Designing a minibinder against phosphatase YidA

The site on phosphatase YidA from Lactobacillus helveticus poses two chemical problems at once. A strand near the target's N-terminus offers backbone groups that need hydrogen-bond partners, while the surface beside it mixes hydrophobic side chains with charged ones. A binder has to cover the former without leaving the latter unsatisfied. Every outcome here is a prediction drawn from a modeled target–binder complex, and neither structures nor binding have been measured.

Target sequence: MAIKFIALDTDGTLLDSNGKILPSTKIAVKKALEQGIKVALCSGRPIAGLKHFMDELGIVGPNQYAVTLNGAITRTADGQVMTEDLVSNRLYRKMFAFGKKHHIPFNIVSPDSKIITGDHDVDLMVYTQAYENSATLYIRQPDELPADFEIAKGCFVGKEELIDQWEEIRVNRQKRNHSLSKLRSEPNELE

Starting minibinder, 84 residues: SDDDTLTIVIIMAPSGDSPEADERADEKIMHFIHILLKIFGLSLDSILSVDVSEDPGDIVRTIVTVETPDGPVIIIALRRRIRR

Folding the sequences together gives this model.
């Protein structure tokens, strides 16, 4: 069997502690591409935050790939969406309401890489996220968006563990569609 | 281009130095395997086997074999085992 596809985890594998790609890694990736091997970056970043690394490595065109937002959106290197695994509007609204209730700044990443918050007092970290990812920042309430609007990623500022809990709930609901099992409570679902 | 067999290699360094970091690394590997199957139009229902082994040098190797109408697909994931 011959190797046809290589997937590289970005943070801690591709990038050094300074956020730069090692020269030896560049050489190795370019040699793989020359042999006709496909190389994909896998990351929690939106595509806007990966594009410059892909260009640096020579990962370009309709037959190369990026796995963005931890798999929420997978794209070709020239921008065509291949797969989506988005958060439903209903779950988005629950997260928004949770953030409002507990006074935790909340923002999301849209499928087209926009940063959207419903907080008119925009937290510094929401601004910083938009700046660092070269993303446009929007202030919109859920009711100002399409009724079926889905999100790629949510962020509770300073409470990253809450996102892990909400992701676990989402994944477990997908698994339960195929088997009968005890329901799992939502995080912090008391009262 | 004349070979219908795909071999997909995933290389991941685990974060942290705890058993929980090992579990998160395995979960991340399975998550990326699922995404890679979707890219090629495959599903988890096509998986024939999952073999996990420990190689010398603290390497954990996961081999997923998938049977498809277009030929076999072999997915190999490599990570380091966490040491204390």
């Amino acid at each position: 069997m011959a190797i046809k596809f290589i997937a590289l985890d970005t943070d801690g594998t591709l990038l050094d502690s300074n956020g730069k790609i090692l020269p030896s890694t560049k050489i190795a990736v370019k040699k793989a591409l020359e042999q006709g091997i496909k190389v994909a970056l896998c990351s929690g970043r939106p595509i806007a935050g990966l594009k410059h690394f892909m260009d640096e490595l020579g990962i370009v065109g309709p037959n190369q790939y990026a796995v963005t937002l931890n798999g929420a959106i997978t794209r070709t290197a020239d921008g065509q969406v291949m797969t989506e695994d988005l958060v439903s509007n209903r779950l988005y609204r629950k997260m928004f309401a949770f953030g409002k209730k507990h006074h935790i700044p909340f923002n999301i990443v849209s499928p087209d890489s926009k940063i959207i918050t419903g907080d008119h007092d925009v937290d510094l970290m929401v601004y910083t996220q938009a700046y660092e990812n070269s993303a446009t920042l929007y202030i919109r309430q859920p009711d100002e968006l399409p009724a079926d609007f889905e999100i790629a990623k949510g962020c509770f500022v300073g409470k990253e563990e809450l996102i892990d809990q909400w992701e676990e709930i989402r994944v477990n609901r997908q698994k339960r569609n195929h088997s009968l099992s005890k329901l799992r409570s939502e995080p912090n679902e008391l009262e | 281009s004349d070979d219908d067999t795909l071999t997909i290699v995933i290389i991941m360094a685990p974060s942290g130095d705890s058993p929980e970091a090992d579990e998160r690394a395995d979960e991340k590997i399975m998550h990326f395997i699922h995404i890679l199957l979707k890219i090629f139009g495959l599903s988890l229902d096509s998986i024939l086997s999952v073999d996990v082994s420990e190689d010398p040098g603290d390497i954990v190797r996961t081999i997923v074999t998938v049977e498809t109408p277009d030929g076999p697909v072999i997915i190999i994931a490599l990570r380091r085992r966490i040491r204390r």

The starting design pairs its first strand with the target's, through backbone hydrogen bonds from binder Thr7 and Val9 to target Lys4, Phe5 and Ala7. Its first helix lies alongside, with Lys28 forming a salt bridge to target Asp9. All mutations are in the binder, and each step is compared with the baseline, the best design so far, initially this one.

Step 1 is Phe40→Leu, in the first helix, where the ring rests against target Phe5. The score is essentially unchanged, and the baseline stands. Leu40 finds no consistent partner and binder Ile74 leaves target Met1, but binder Phe32 picks up target Asn70, which may offset the losses.

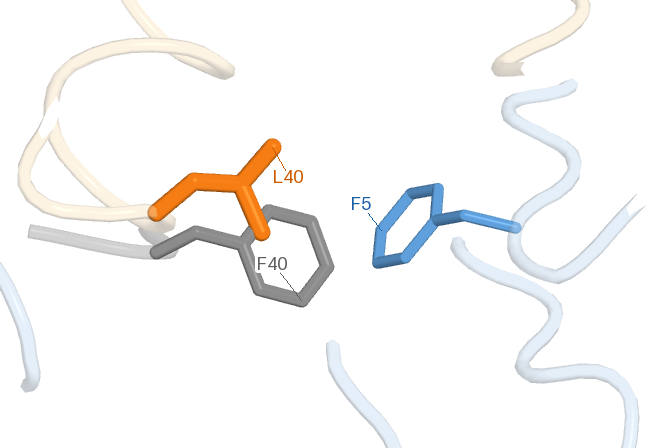
Phe40→Leu beside target Phe5, with the old side chain gray, the new one orange and target residues blue. Throughout, dashed lines are the polar contacts of just the one model drawn; only those that persist from model to model count as bonds in the text.

Step 2, Pro72→Glu, changes a fourth-strand residue with no regular target contact. The variant is inferior by the score and is dropped. It yields no reliable binding arrangement, so contacts cannot explain the result; the proline may help shape the binder's own fold.

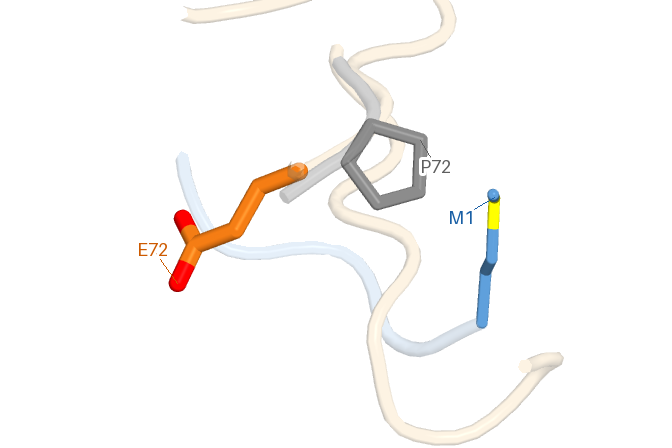
Pro72→Glu overlaid on the earlier pose, with target Met1.

Step 3 combines Val9→Ala, Ile10→Arg, Leu36→Val and Ile39→Gln. In the strand, Val9 pairs with the target backbone and touches target Ile3, while Ile10 grazes target Ala7. In the helix, Leu36 meets target Phe5, and Ile39 meets target Tyr65 and Thr74. The score comes out about level, so nothing is kept. The binder sits differently, with Ala9 and Arg10 disengaged, Val36 still on target Phe5 and Gln39 brushing target Met82. The tie therefore says little about how these residues suit the original arrangement.

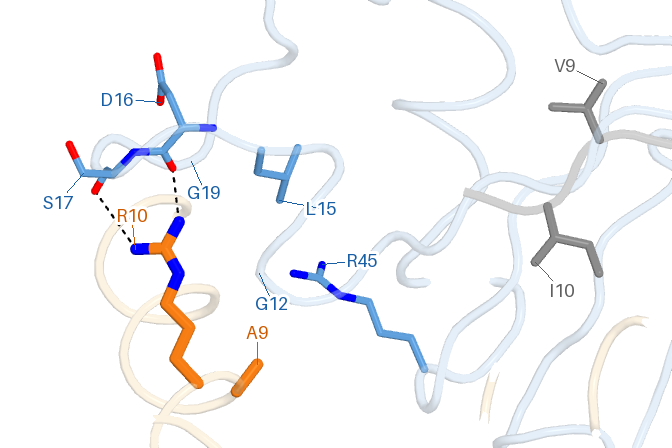
Val9→Ala and Ile10→Arg, with the old binder overlaid on the new pose, near target Gly12, Leu15, Asp16 and Arg45.

Step 4 makes Val9→Met, Ile10→Val, His31→Thr and Leu36→Tyr. Three of these sites have the contacts just described, and helix residue His31 hydrogen-bonds to the backbone of target Asn70. Again the score hardly moves and the baseline stays. In a shifted pose, Met9 keeps the strand pairing and touches target Ile3 and Ile6, and Val10 settles on target Ala7, while Thr31 and Tyr36 lose their partners. Gains along the strand may balance losses on the helix.

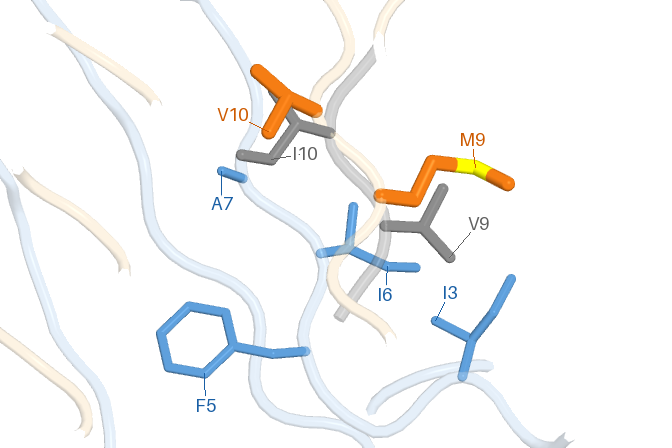
Val9→Met and Ile10→Val with target Ile3, Phe5, Ile6 and Ala7.

Step 5 brings together Val9→Leu, Ile11→Ala, Ala13→Arg and Ile39→Glu. Besides the Val9 and Ile39 contacts, Ile11 lightly touches target Ala7, Asp9 and Thr13, and loop residue Ala13 skims target Gly12 and Thr13. By the score this set is inferior, and it is discarded. No dependable pose emerges. Placing charges at two nonpolar contact sites could be costly, but no single mutation can be blamed.

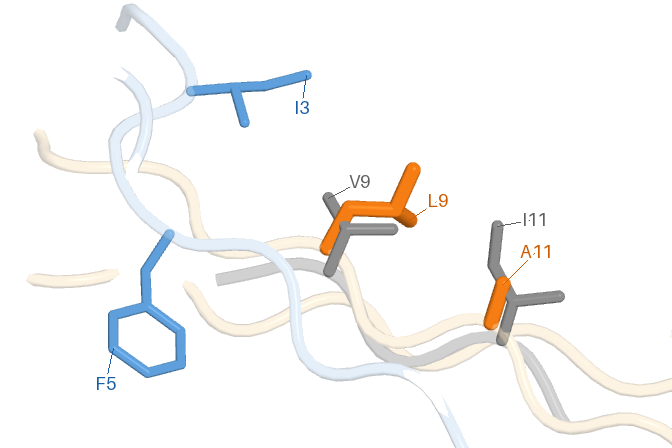
Val9→Leu and Ile11→Ala overlaid on the earlier pose, with target Ile3 and Phe5.

Step 6, Phe32→His, replaces a helix residue lying against target Cys42. It scores much like the baseline and is not adopted. The more polar ring only brushes target Asp9 and Cys42. As the pose shifts, binder Leu36 leaves target Phe5 and binder Ile10 gains target Ala7. The phenyl ring appears to be dispensable.

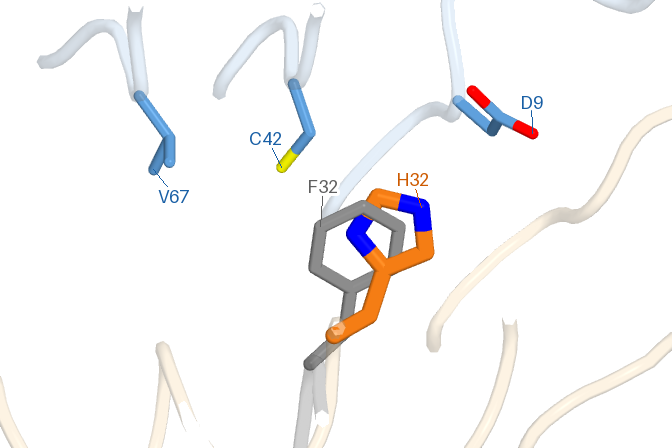
Phe32→His with target Asp9, Cys42 and Val67.

Step 7 is Ile74→Thr, at a fourth-strand residue touching target Met1. The score registers no real difference, leaving the baseline in place. The threonine loses that contact, while binder Ala13 gains one with target Gly12. Hydrophobic cover on the target's terminal methionine seems to be worth little.

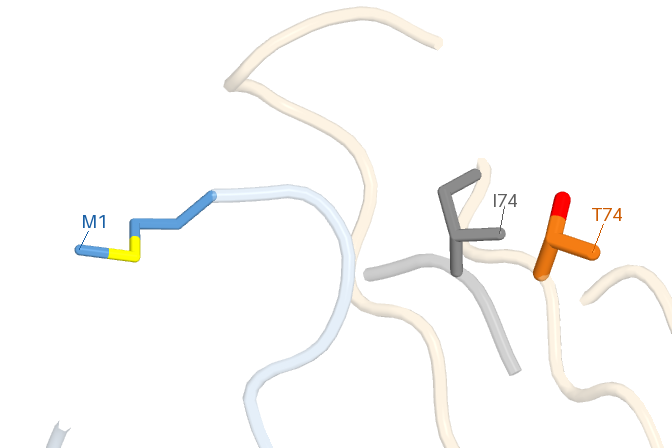
Ile74→Thr beside target Met1.

Step 8, Leu6→Pro, falls at the start of the first strand, where leucine leans on target Lys4. The variant is far superior by the score and becomes the baseline. Pro6 itself only grazes target Ala2 and Lys4, but new backbone hydrogen bonds join binder Asp3 to target Met1 and binder Thr5 to target Ala2. Binder Ile10 also gains target Ala7, though side-chain contacts with target Ile3 and Met1 lapse. Proline restricts backbone rotation, and probably holds the binder's N-terminal segment in a shape that extends the pairing.

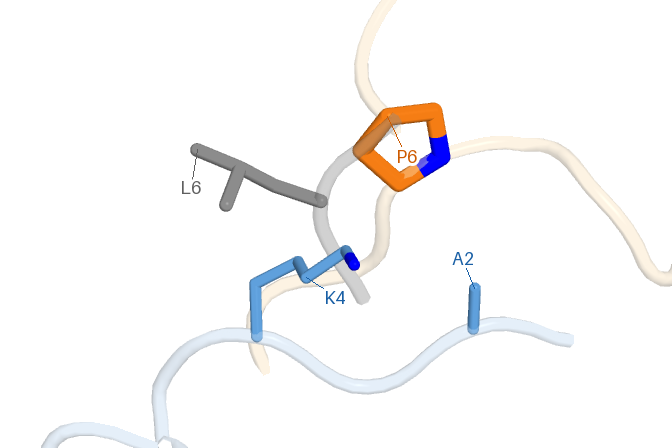
Leu6→Pro with target Ala2 and Lys4.

Step 9 tries Phe40→Leu on the Pro6 baseline, where the ring still meets target Phe5. This time the score rates it inferior, and Phe40 stays. Leu40 has no lasting contact, binder Leu36 also leaves target Phe5, and binder Ile10 leaves target Ala7, although Thr7 regains target Ile3. Uncovering target Phe5 at two points may explain why the mutation costs more than it did in step 1.

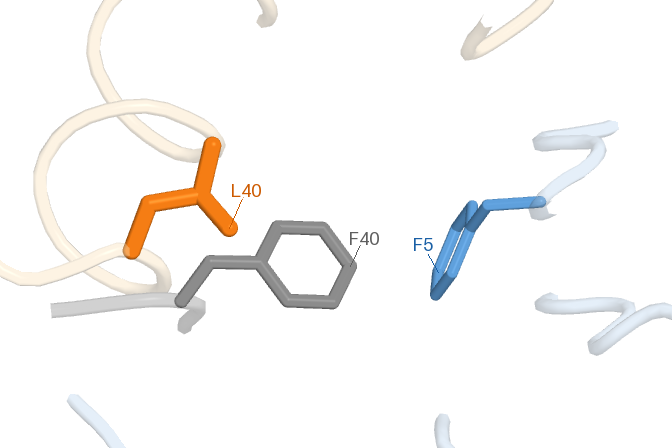
Phe40→Leu beside target Phe5.

Step 10, Val9→Phe, enlarges the strand residue that touches target Ile3 and bonds to the backbone of target Phe5 and Ala7. The result is far inferior by the score and is rejected. Phe9 keeps all those contacts, yet the backbone bonds from binder Asp3 and Thr5 disappear. The bulky ring likely disturbs the pairing farther along the chain.

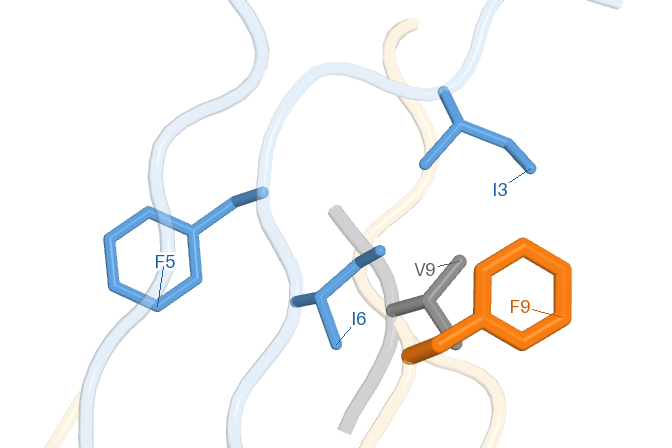
Val9→Phe with target Ile3, Phe5 and Ile6.

Step 11 introduces Pro14→Ser, Ile35→Tyr, Phe40→Leu and Ser49→Trp. Loop residue Pro14 skims target Gly12 and Thr13, helix residue Ile35 sits on target Val67 and Gly71, Phe40 meets target Phe5, and second-strand Ser49 has no regular partner. The score marks the combination as far inferior, so the baseline holds. The model cannot place this variant with confidence. Tyrosine may be too large for the Ile35 site, but its effect is not isolated.

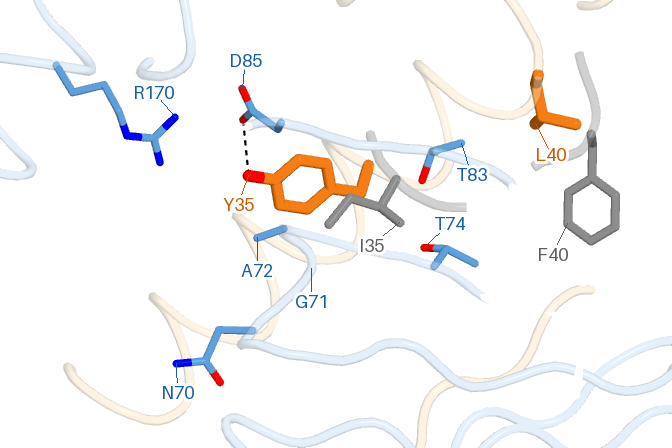
Ile35→Tyr and Phe40→Leu near target Asn70, Gly71, Thr74 and Thr83.

Step 12, Ile47→Tyr, alters a second-strand residue with no persistent target contact. It proves inferior by the score and is set aside. Tyr47 finds no partner either, and a backbone hydrogen bond from binder Ala13 to target Asp9 is lost. The effect looks indirect, perhaps passing through the binder's own packing.

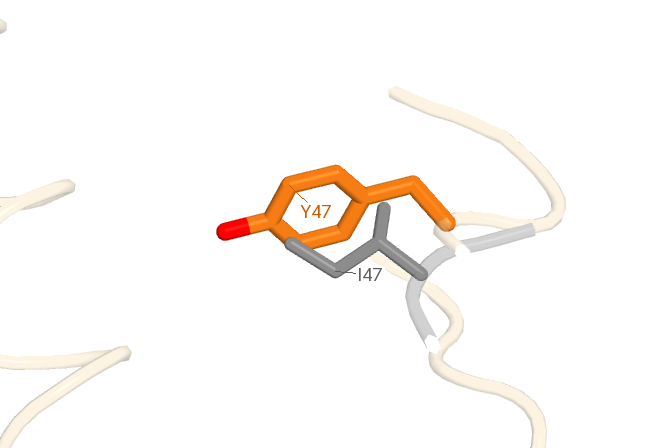
Ile47→Tyr, with the old binder overlaid on the new pose and no target residue close enough to draw.

Step 13 reverses a charge with Asp3→Lys, in the N-terminal loop, where Asp3 makes backbone bonds to target Met1 and Ala2. The lysine variant is inferior by the score and goes no further. Lys3 merely brushes target Met1, and binder Thr5 loses its bond to target Ala2. The side chain evidently influences backbone pairing, possibly because a positive charge sits poorly near the target's amino terminus.

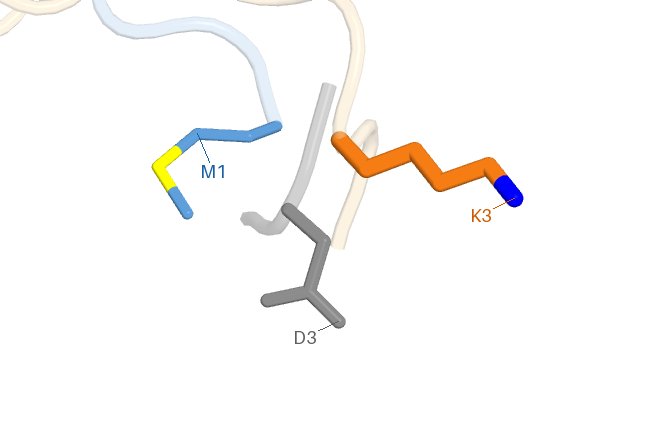
Asp3→Lys beside target Met1.

Step 14 is Phe32→Leu, where the ring now touches both target Cys42 and Val67. The score finds it superior, and Leu32 joins Pro6 in the baseline. Leucine retains only the contact with target Cys42, so added contacts do not explain the gain. A smaller side chain that remains hydrophobic may fit more comfortably than either ring, although histidine was tried on a different baseline.

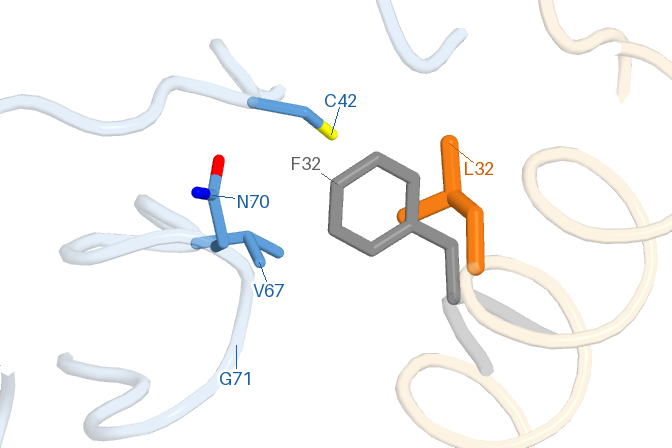
Phe32→Leu with target Cys42, Val67, Asn70 and Gly71.

Step 15 groups Asp3→Tyr, Ile39→Thr, Ser43→Thr and Val52→Tyr. Asp3 bonds to target Met1 and Ala2, Ile39 contacts target Tyr65 and Thr74, loop residue Ser43 grazes target His178, and second-strand Val52 touches target Pro187. Together they are inferior by the score, and none is retained. Tyr3 keeps only the bond to target Met1, Thr39 trades target Tyr65 for Met82, and Thr43 and Tyr52 are disengaged. Binder Ile35 also leaves target Val67, so looser helix packing may contribute.

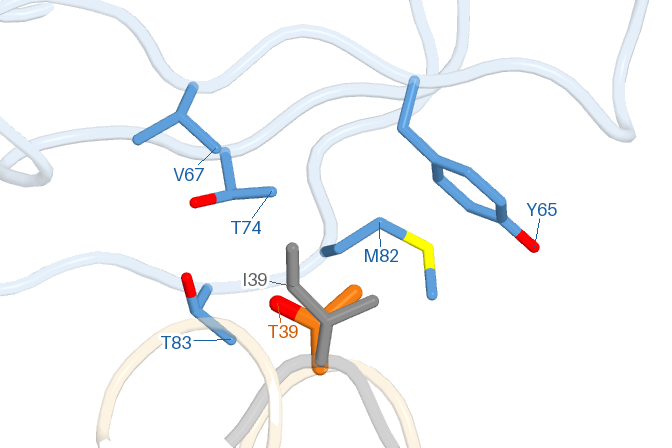
Ile39→Thr with target Tyr65, Val67, Thr74 and Met82.

Step 16 applies Val9→Ala, His31→Glu, Leu44→Gln and Asp45→Glu. Val9 pairs with the target strand, His31 bonds to target Asn70, and Leu44 and Asp45, at the entry to the second strand, touch target His178, the latter only lightly. This variant ranks as inferior by the score, and the baseline is unchanged. The pose shifts, Ala9 touches target Phe5 without pairing, and the backbone bonds from binder Asp3 and Thr5 vanish. Gln44 and Glu45 lose contact, while Glu31 lands near target Glu167. Lost pairing and charge repulsion are both plausible causes.

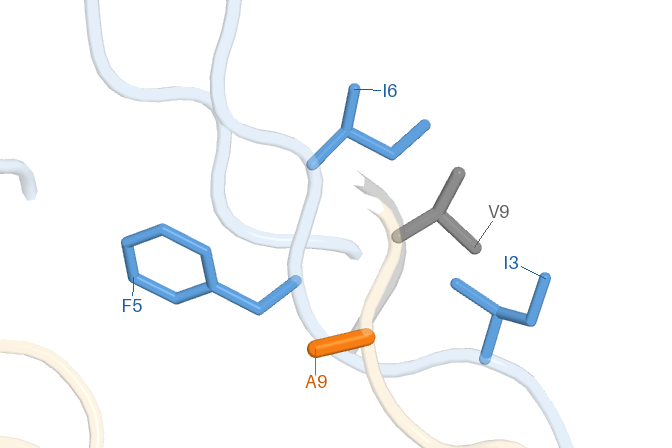
Val9→Ala with target Ile3, Phe5 and Ile6.

Step 17 combines Thr5→Ile, Phe40→Leu, Asp45→Val and Glu67→Gln. Thr5 bonds to the backbone of target Ala2, Phe40 meets target Phe5, Asp45 grazes target His178, and third-strand Glu67 has no regular partner. The set is superior by the score, and all four enter the baseline. Leu40 now reaches target Phe5 and Lys38, Ile5 just brushes target Ala2, and Val45 and Gln67 make no consistent contact. Binder Thr7, Ala13 and Pro14 gain packing on target Ile3, Asp9 and Gly12, respectively, while Asp3 loses its backbone bonds and Ile10 leaves target Ala7. The added packing or the removal of two negative charges may help, but the credit cannot be divided.

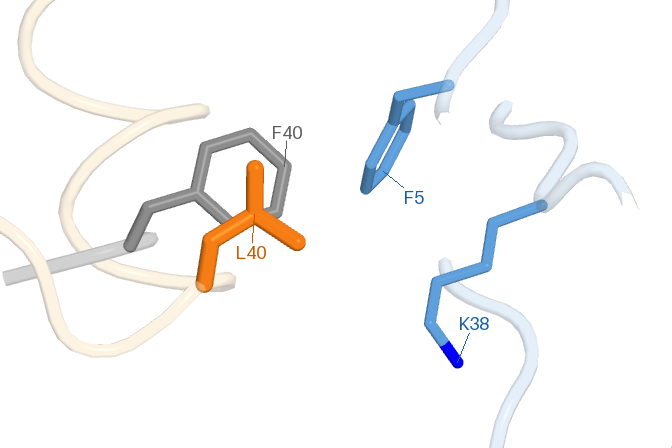
Phe40→Leu with target Phe5 and Lys38.

The best design overall carries Thr5→Ile, Leu6→Pro, Phe32→Leu, Phe40→Leu, Asp45→Val and Glu67→Gln. It is far superior to the start by the score, and its interface is predicted with confidence.

Final sequence: SDDDIPTIVIIMAPSGDSPEADERADEKIMHLIHILLKILGLSLVSILSVDVSEDPGDIVRTIVTVQTPDGPVIIIALRRRIRR

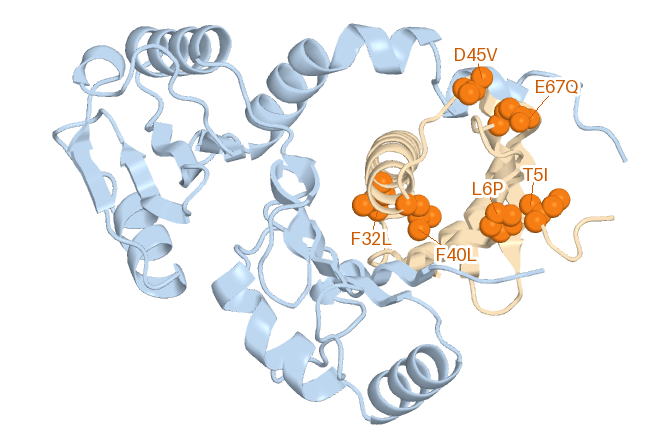
The final complex, with the target pale blue, the binder pale orange and side chains that differ from the start as orange spheres.

The predictions favor a binder that pairs along the target's N-terminal strand, using the backbones of binder Thr7, Val9 and Ile11 to span target Ala2 to Asp9. Proline is favored at binder position 6 and compact valine at 9. The bonds from binder positions 3 and 5 are absent in the best design, so they appear to be one option rather than a requirement.

Beside the strand, the models favor aliphatic helix residues: leucine at binder position 32, Ile35 on target Val67 and Gly71, and Leu36, Ile39 and Leu40 around target Phe5. Leucine at 40 depends on context and never improves the score alone. Binder Lys28 and His31 supply polar anchors to target Asp9 and Asn70. The final model also places hydrophobic binder Ile29, Met30, Ile47, Val50 and Val64 against the patch formed by target Leu180 and Leu183, with a salt bridge from binder Asp26 to target Arg184, though most of these positions are untested.

The predictions argue against phenylalanine at binder position 9, lysine at 3, tyrosine at 47 and glutamate at 72. On weaker evidence from combined mutations, they also discourage bulk at 35, polar residues at 39 and negative charge at 31, near target Glu167.